Student: The target is 1,4-dihydroxy-2-naphthoyl-CoA hydrolase from Escherichia coli: MIWKRKITLEALNAMGEGNMVGFLDIRFEHIGDDTLEATMPVDSRTKQPFGLLHGGASVVLAESIGSVAGYLCTEGEQKVVGLEINANHVRSAREGRVRGVCKPLHLGSRHQVWQIEIFDEKGRLCCSSRLTTAIL

The starting antibody Fv, numbered sequentially along each chain, is: VH: QVQLVQSGAEVKKPGASVKVSCKAFGYTFTNYYIHWVRQAPGQGLEWVGWINFNSGSTRYAQKFQGRVTMTRDTSISTAYMELSRLRSDDTAVYYCARSDPLGGFAFNSWGQGTMVTVSS VL: DIQMTQSPSSVSASVGDRVTIACQASQYVEFLVNWYQQRPGKAPQLLIYAADKLASGVPSRFSGSGSGTDFTLTINSLQPEDFATYYCQQNDLYTFTFGGGTKLEIK

A model of the two together, with the target as the first chain:
Amino acid sequence: MIWKRKITLEALNAMGEGNMVGFLDIRFEHIGDDTLEATMPVDSRTKQPFGLLHGGASVVLAESIGSVAGYLCTEGEQKVVGLEINANHVRSAREGRVRGVCKPLHLGSRHQVWQIEIFDEKGRLCCSSRLTTAIL
Amino acid sequence: QVQLVQSGAEVKKPGASVKVSCKAFGYTFTNYYIHWVRQAPGQGLEWVGWINFNSGSTRYAQKFQGRVTMTRDTSISTAYMELSRLRSDDTAVYYCARSDPLGGFAFNSWGQGTMVTVSS
Amino acid sequence: DIQMTQSPSSVSASVGDRVTIACQASQYVEFLVNWYQQRPGKAPQLLIYAADKLASGVPSRFSGSGSGTDFTLTINSLQPEDFATYYCQQNDLYTFTFGGGTKLEIK
Repeated sequence: MIWKRKITLEALNAMGEGNMVGFLDIRFEHIGDDTLEATMPVDSRTKQPFGLLHGGASVVLAESIGSVAGYLCTEGEQKVVGLEINANHVRSAREGRVRGVCKPLHLGSRHQVWQIEIFDEKGRLCCSSRLTTAIL
Repeated sequence: QVQLVQSGAEVKKPGASVKVSCKAFGYTFTNYYIHWVRQAPGQGLEWVGWINFNSGSTRYAQKFQGRVTMTRDTSISTAYMELSRLRSDDTAVYYCARSDPLGGFAFNSWGQGTMVTVSS
Repeated sequence: DIQMTQSPSSVSASVGDRVTIACQASQYVEFLVNWYQQRPGKAPQLLIYAADKLASGVPSRFSGSGSGTDFTLTINSLQPEDFATYYCQQNDLYTFTFGGGTKLEIK
């Protein structure tokens, strides 16, 4: 178990009230031993002009999951900020909800690297992302 | 470092209303909850409700439903609690307190308290 | 609503003693219990959150334990400043319930 902080799904989802995370209806749904999962709808809030899930919305989901995972691996007064995120969009989505699965690639004392993979409801990979965070 | 400063003591007659303010210093009032807790003389702590300062959403203890209203003004970083149809057993010190989701919703900063006296 | 039953209601103890205060939830609350200290005439202050995590600046002689329904605050080697009233609190985001309090008095 990689988490240094004790938290519930209810608390994670409360963080989204009144901001972009809540506006996009991002929902944290699972905390595993070394994974964090959240979903996001594919609808008018997250679609690009041609009716498919916006690649940028996928990056918002990835950033959101990775930043929370990064924070849960800190303690005390430490905080986490994003330094860099990259993503490869490999499959479109047009309806339903997508699921992001976040796992650690590197947990250093000053930096972390997270992998976030985003899947459609049929379990097909839509986006592969890496988030680098700094611990302050 | 978070500081919560409350409005001054109030004396009210039964049937009146009271509005207590809680101003925050040293941080933005976004993504946090302001709770109100009261303590009658010689008694324990009683949770009244919360307001999410970012969204303005509220939740009240069942006992106060219909008599309490919590609001906030983001431009001056201030939360308010208004209690109506006051009765003598509403006499108490009213505290505001801050919590956030990542701190386990623990009340990690408290105001100094506001004495509200309801006397006939 | 969840009821928090706190015991004892008061304790008389000496400096240097070890004191244990218990709190029982009426239903399962996992680790969602906090503890507060209130000195006479002052606002409460957070001691313990998430059942067993010390708040910033709290001395290590304080500890919390428990999960589910049964929770304990322990003070090892009491100091003069520890004579106060202690409250447990359950939270589930929707409601927040305090125990009745435990007054710790000097013997």

Tutor: Every structure and every effect on binding described here comes from computation, not measurement.

Student: The first trial is light D92->L, at a CDR-L3 position with no stable target contact. What happens?

Tutor: Predicted affinity stays about the same, so the starting design remains the parent, on which the next mutation is made. The leucine finds no lasting partner either.

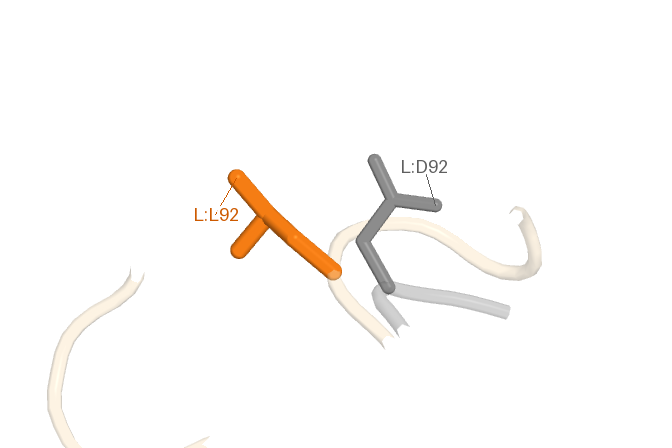
Light D92->L is shown with the old side chain gray and the new one orange; target residues, blue in close-ups, are too distant to appear. Only one of the repeated predictions is pictured each time, with dashes for its possible hydrogen bonds; the discussion ignores those that don't recur across predictions.

Student: Nearby light Y94 also lacks a steady contact. What about light Y94->K?

Tutor: It is computed to be favorable and becomes the parent. The lysine makes no steady contact itself, but heavy N31 gains hydrogen bonds to the backbone of target A14 and E17, and light A50 rests against target K6. Any benefit seems indirect.

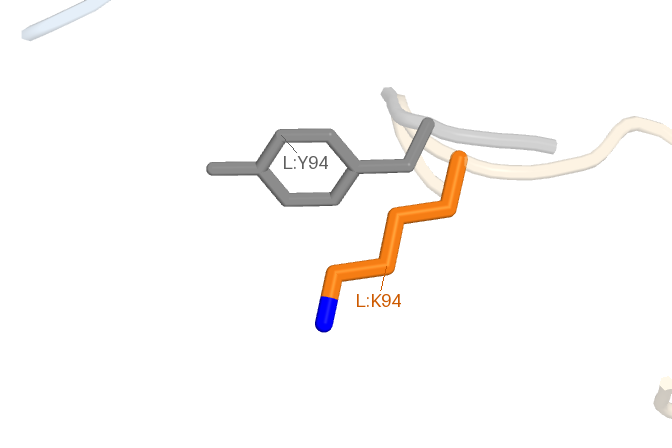
Light Y94->K is shown, with no target residue near enough to draw.

Student: And heavy G104->L, where the CDR-H3 glycine has no regular hold on the target?

Tutor: This is expected to enhance affinity greatly, and it is carried forward. The leucine packs against target K6 and I7. It probably fills space that glycine leaves empty, burying nonpolar surface on the isoleucine and the hydrocarbon part of the lysine.

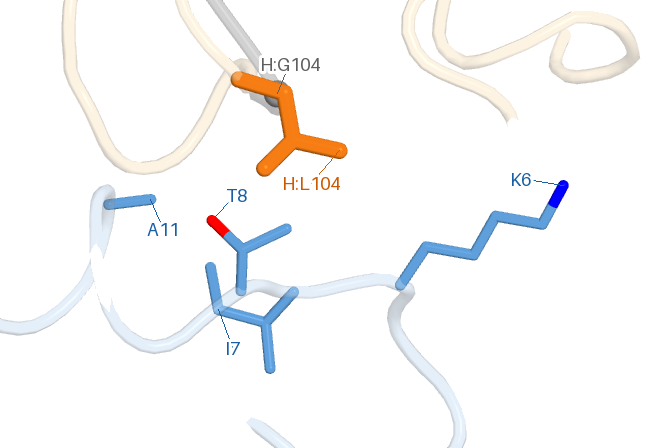
Heavy G104->L is shown with target K6, I7, T8 and A11.

Student: Next come heavy N54->G, heavy S55->A and light T95->S together. Both heavy residues hydrogen-bond to target E17, the asparagine to its backbone, while the threonine has no steady partner.

Tutor: The combination is computed to be neutral, and the parent stays. Those hydrogen bonds disappear, as does the one from heavy S57, though the alanine still touches target E17. A new salt bridge between light K94 and target E10 may offset the losses.

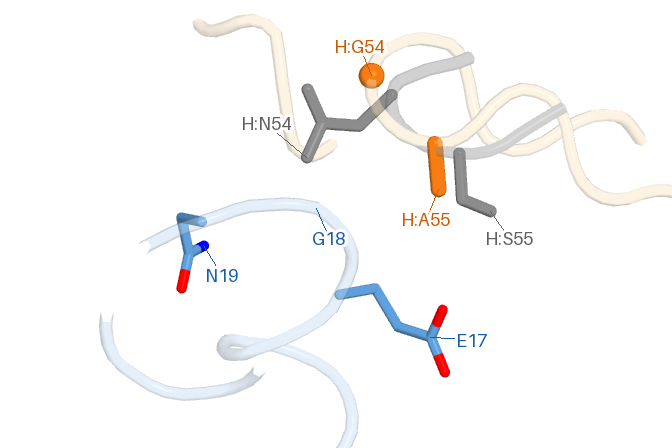
Heavy S55->A and N54->G are shown with target E17, G18 and N19.

Student: Heavy F29 in CDR-H1 makes no consistent contact. Does heavy F29->Y matter?

Tutor: Little change in affinity is expected, so the parent is retained. The tyrosine only grazes target K79, apparently too lightly to count.

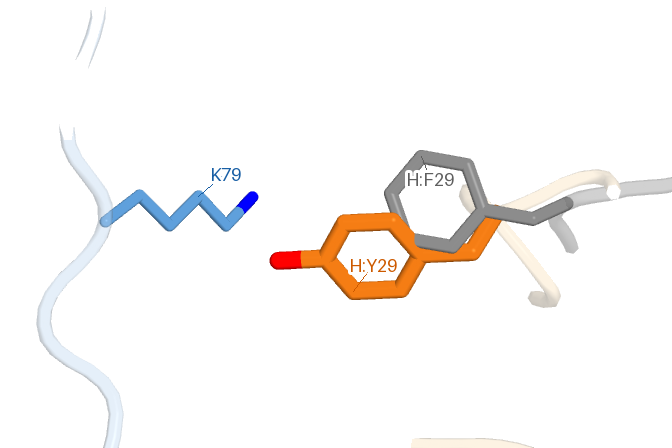
Heavy F29->Y is shown beside target K79.

Student: Heavy N31 hydrogen-bonds to the backbone of target A14 and M15 and leans on that methionine. What does heavy N31->W do?

Tutor: It makes no clear computed difference and is not kept. Tryptophan spreads over target M15, E17, G18 and N19 but loses the bond to A14. The broader contact may simply balance that loss.

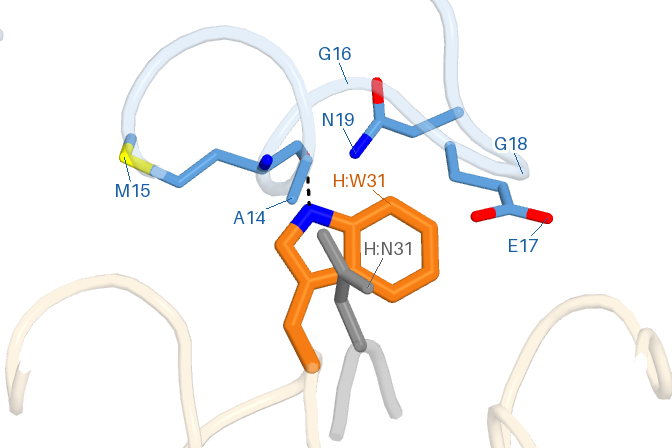
Heavy N31->W is shown along target residues A14 through N19.

Student: What about heavy N52->K, heavy F105->I and light L93->Y? The asparagine lies against target E17, the phenylalanine against A11 and A14, and the leucine against E10.

Tutor: Together they are expected to reduce affinity sharply, and the parent stands. No reliable bound arrangement emerges, so contacts cannot explain the result or single out one mutation.

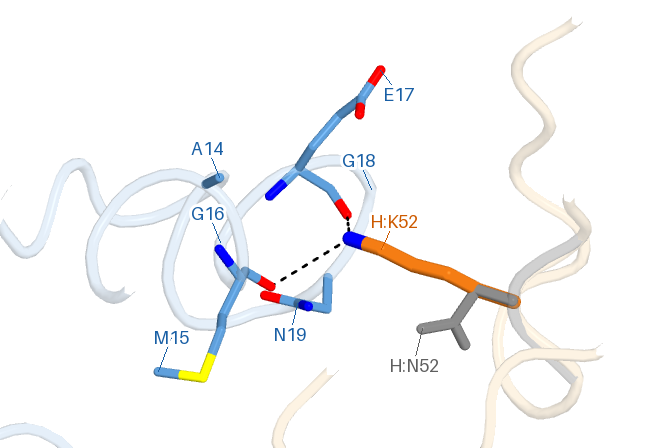
Heavy N52->K is shown near target A14 through N19, with the old binder laid onto the new pose.

Student: The next trial combines heavy F29->Y, heavy S55->G and light K53->E. The phenylalanine has no steady contact, the serine touches and hydrogen-bonds to target E17, and the lysine lies against target K6.

Tutor: This set is computed to be favorable, and all three mutations enter the parent. The tyrosine has no lasting contact, the glycine skims target E17 and G18, and the glutamate just reaches target K6. The backbone of heavy S57 gains a hydrogen bond to target E17. Glycine may let CDR-H2 settle around that residue, and the charge reversal may relieve repulsion between lysines, but neither effect is isolated.

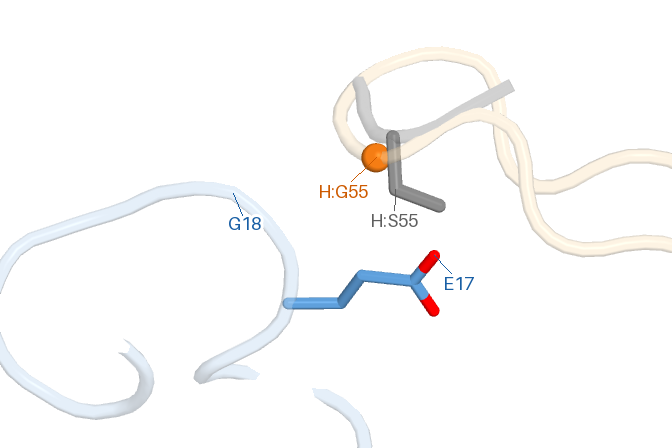
Heavy S55->G is shown with target E17 and G18.

Student: Now heavy S57->H, light S56->R and light L93->E. The heavy serine bonds to target E17 through both backbone and side chain, the light serine brushes target E77, and the leucine meets target E10.

Tutor: The trio is computed to be unfavorable and is dropped. Histidine keeps a hydrogen bond to target E17 but loses the backbone one, arginine forms a salt bridge with target E77, and glutamate sits against target E10. The lost bond or the neighboring acids could be responsible.

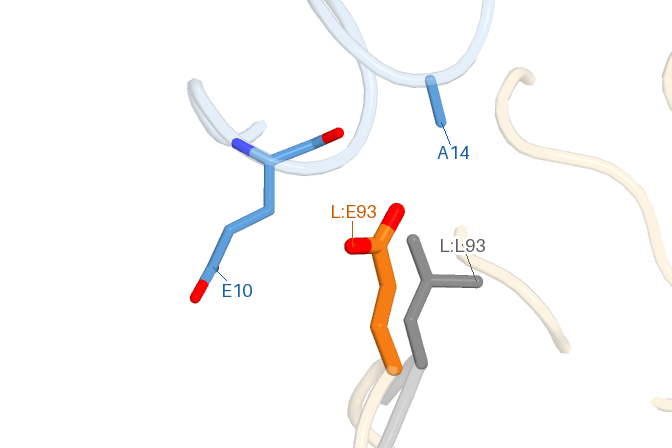
Light L93->E is shown with target E10 and A14.

Student: Light D92 now sits at the fringe of target E10. How does light D92->Q fare?

Tutor: Expected affinity is essentially unchanged, as is the parent. The glutamine is just as marginal, and a new backbone hydrogen bond from light L93 to target E10 brings no evident gain.

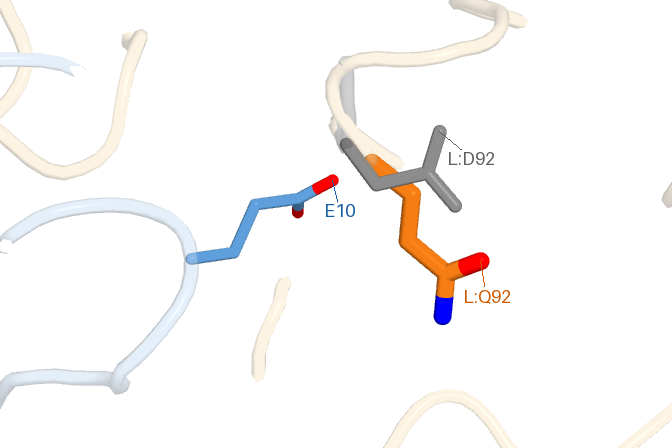
Light D92->Q is shown near target E10.

Student: What if heavy S57->H is made alone, replacing the serine that bonds to target E17?

Tutor: It is expected to reduce affinity, so serine stays. Histidine touches and hydrogen-bonds to target E17, but the backbone bond is again missing. A small side chain probably lets the glutamate approach the loop's main chain, and this mutation could account for the earlier trio's decline.

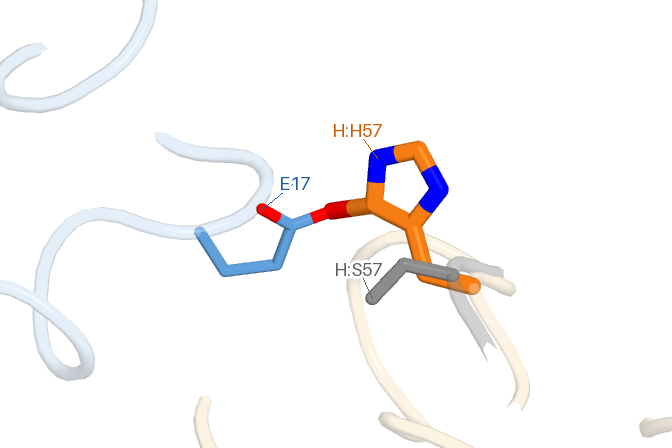
Heavy S57->H is shown with target E17.

Student: Heavy P101 in CDR-H3 nestles against target A11, A14 and M15. What follows from heavy P101->N?

Tutor: The computed effect is unfavorable, and proline is retained. Asparagine hydrogen-bonds to the backbone of target A11 and still touches A11 and M15, but no longer A14. Heavy L102 also loses target M15, and light L93 loses target E10. This nonpolar helix face seems to prefer a compact, rigid ring to an added polar bond.

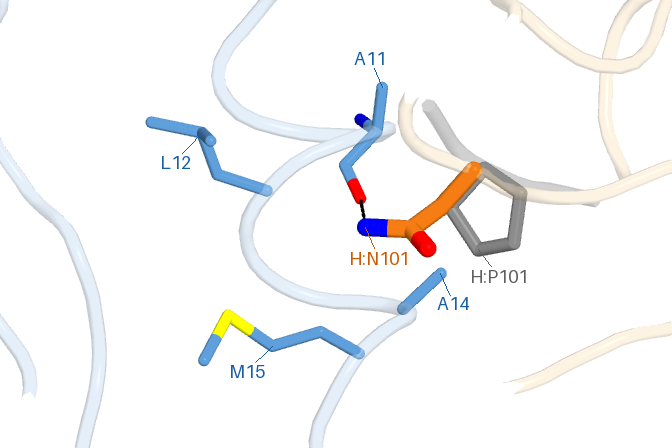
Heavy P101->N is shown with target A11, L12, A14 and M15.

Student: And light T95->S by itself, where threonine has no stable contact?

Tutor: It is computed to be neutral and is left out. Serine likewise fails to engage the target, which fits a conservative change away from the contacts.

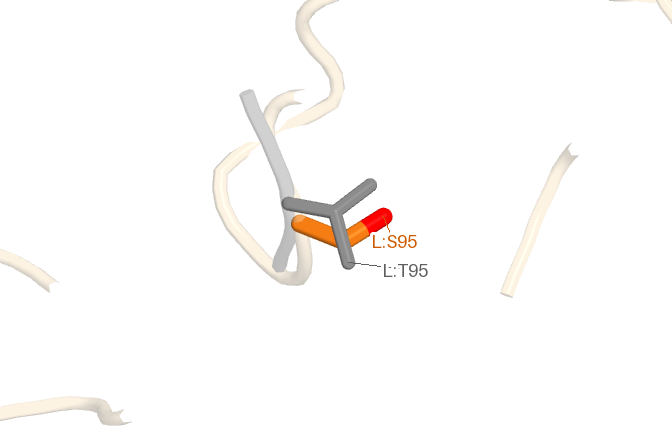
Light T95->S is shown, with no target residue close enough to include.

Student: Light S56 in CDR-L2 only brushes target E77. What does light S56->R do alone?

Tutor: Predicted affinity holds level, so the parent does not change. Arginine packs against target E77 and forms a salt bridge with it. The cost of pulling water off both charges may cancel their attraction.

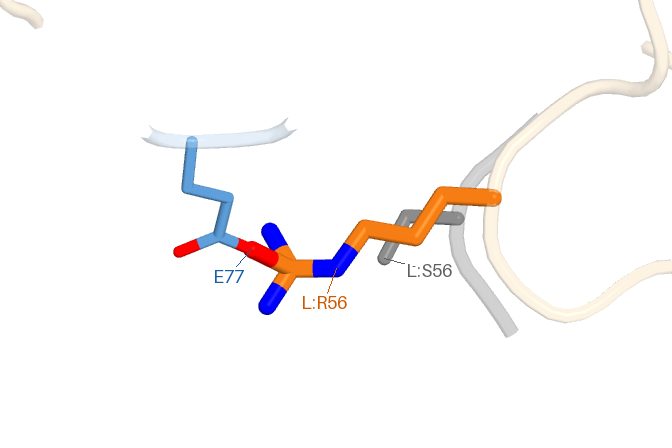
Light S56->R is shown with target E77.

Student: Light E53 makes only glancing contact with target K6. What about light E53->N?

Tutor: No real shift in affinity is expected, and glutamate stays. Asparagine touches target K6 just as lightly, suggesting that a negative charge is not essential here.

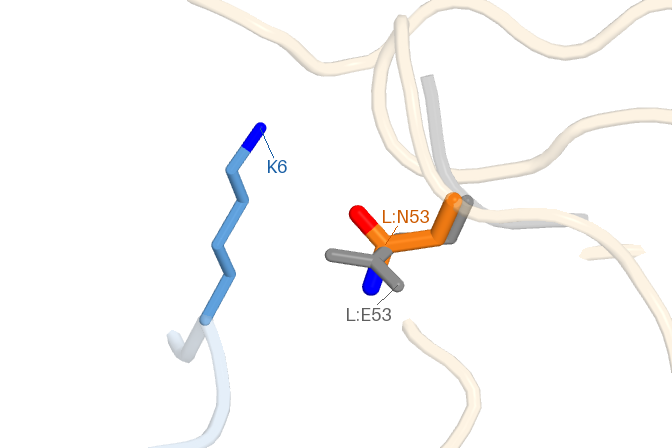
Light E53->N is shown beside target K6.

Student: Next are heavy G55->D, heavy L102->M and light D52->E. The glycine skims target E17 and G18, the leucine rests on target M15 and Y71, and the aspartate forms a salt bridge with target K6.

Tutor: This trial is computed to be strongly unfavorable and is discarded. Methionine and glutamate preserve their predecessors' partners, but the new aspartate puts negative charge beside target E17, which loses its packing with heavy N52 and its bond to the heavy S57 backbone. Repulsion is a plausible cause, though the other mutations may contribute.

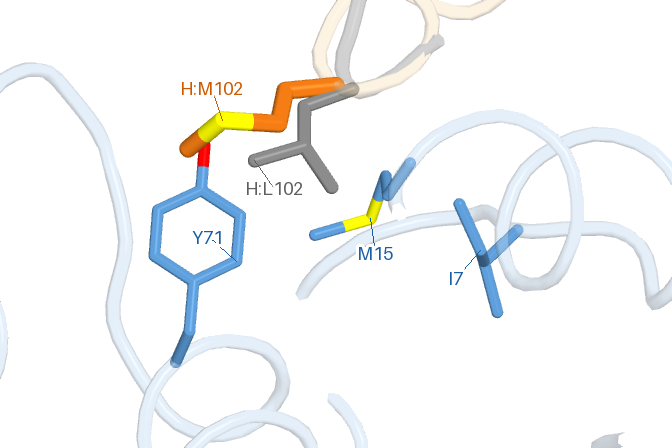
Heavy L102->M is shown with target I7, M15 and Y71.

Student: How about light S56->K, at the serine on the edge of target E77?

Tutor: The prediction is about even with the parent, which stays. Like arginine, lysine lies against target E77 and forms a salt bridge, so pairing with this loop residue appears to add little.

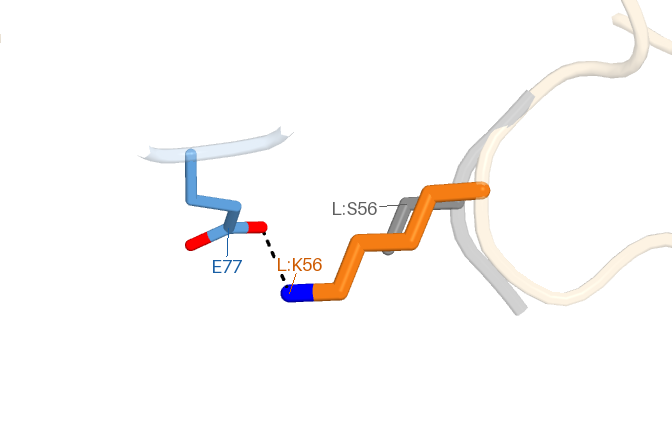
Light S56->K is shown with target E77.

Student: And light D92->N, where the aspartate scarcely reaches target E10?

Tutor: It is computed to be neutral and is not adopted. Asparagine has no steady contact. With leucine and glutamine also making little difference, this position seems tolerant.

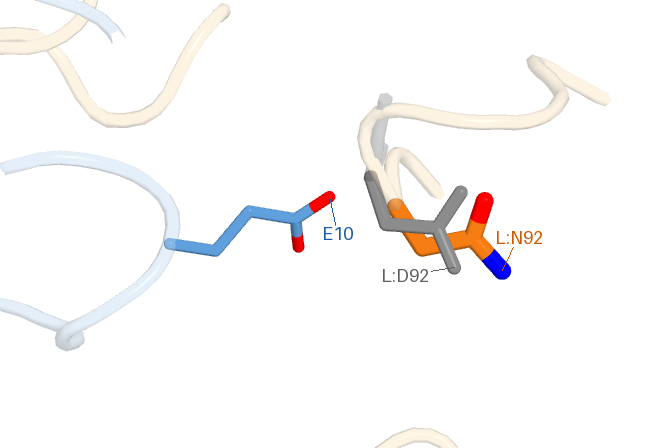
Light D92->N is shown near target E10.

Student: What comes of heavy L102->F, heavy F107->L and light L32->F? The heavy leucine contacts target M15 and Y71, heavy F107 has no steady partner, and the light leucine grazes target T8.

Tutor: They are expected to reduce affinity, though with some doubt, and the parent is kept. Heavy F102 reaches target I7 and L72 as well as M15 and Y71, light F32 packs against target T8, and heavy L107 stays unengaged. The added contacts do not explain a decline; crowding or altered packing inside the antibody might.

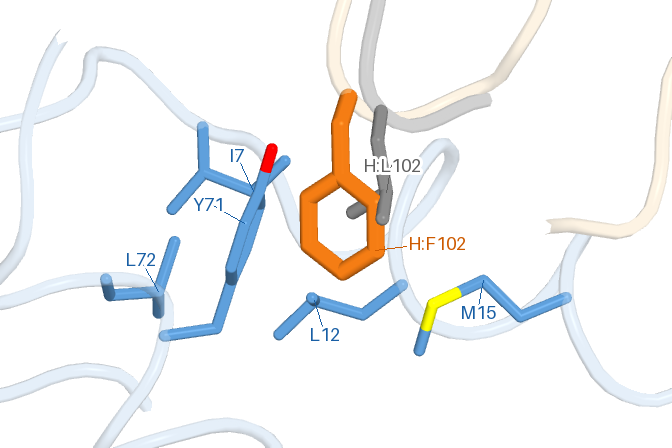
Heavy L102->F is shown with target I7, L12, M15, Y71 and L72.

Student: Which design comes out best overall?

Tutor: The one carrying heavy F29->Y, S55->G and G104->L with light K53->E and Y94->K. Its interface is confidently modelled, and its predicted affinity is far above that of the start. Its sequence is: VH: QVQLVQSGAEVKKPGASVKVSCKAFGYTYTNYYIHWVRQAPGQGLEWVGWINFNGGSTRYAQKFQGRVTMTRDTSISTAYMELSRLRSDDTAVYYCARSDPLGLFAFNSWGQGTMVTVSS VL: DIQMTQSPSSVSASVGDRVTIACQASQYVEFLVNWYQQRPGKAPQLLIYAADELASGVPSRFSGSGSGTDFTLTINSLQPEDFATYYCQQNDLKTFTFGGGTKLEIK

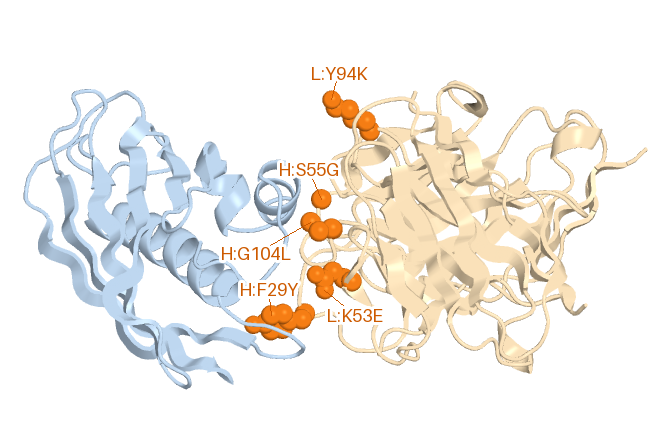
The whole final complex is shown with the target pale blue, the binder pale orange and side chains that differ from the start as orange spheres.

Student: So what does this target want from a binder?

Tutor: The predictions favor a nonpolar CDR-H3: heavy P101 and F105 on the target helix at A11 and A14, heavy L102 on target M15 and Y71, and heavy L104, the clearest single gain, on target K6 and I7.

Around that core, they favor compact, neutral hydrogen-bonding residues, with heavy N52 and S57 holding target E17 and heavy N31 meeting the nearby target backbone. Target K6 is held by the acidic light D52, the backbone of light A50 and the ring of light F31, while light L93 lies against target E10. Lysine is preferred to tyrosine at light 94, for reasons that remain unclear.

They disfavor histidine at heavy 57 and asparagine at heavy 101 and, less certainly because the evidence comes from combined mutations, acids next to target E17 or E10. Extra salt bridges to target E77 and a larger ring at heavy 31 bring no predicted gain.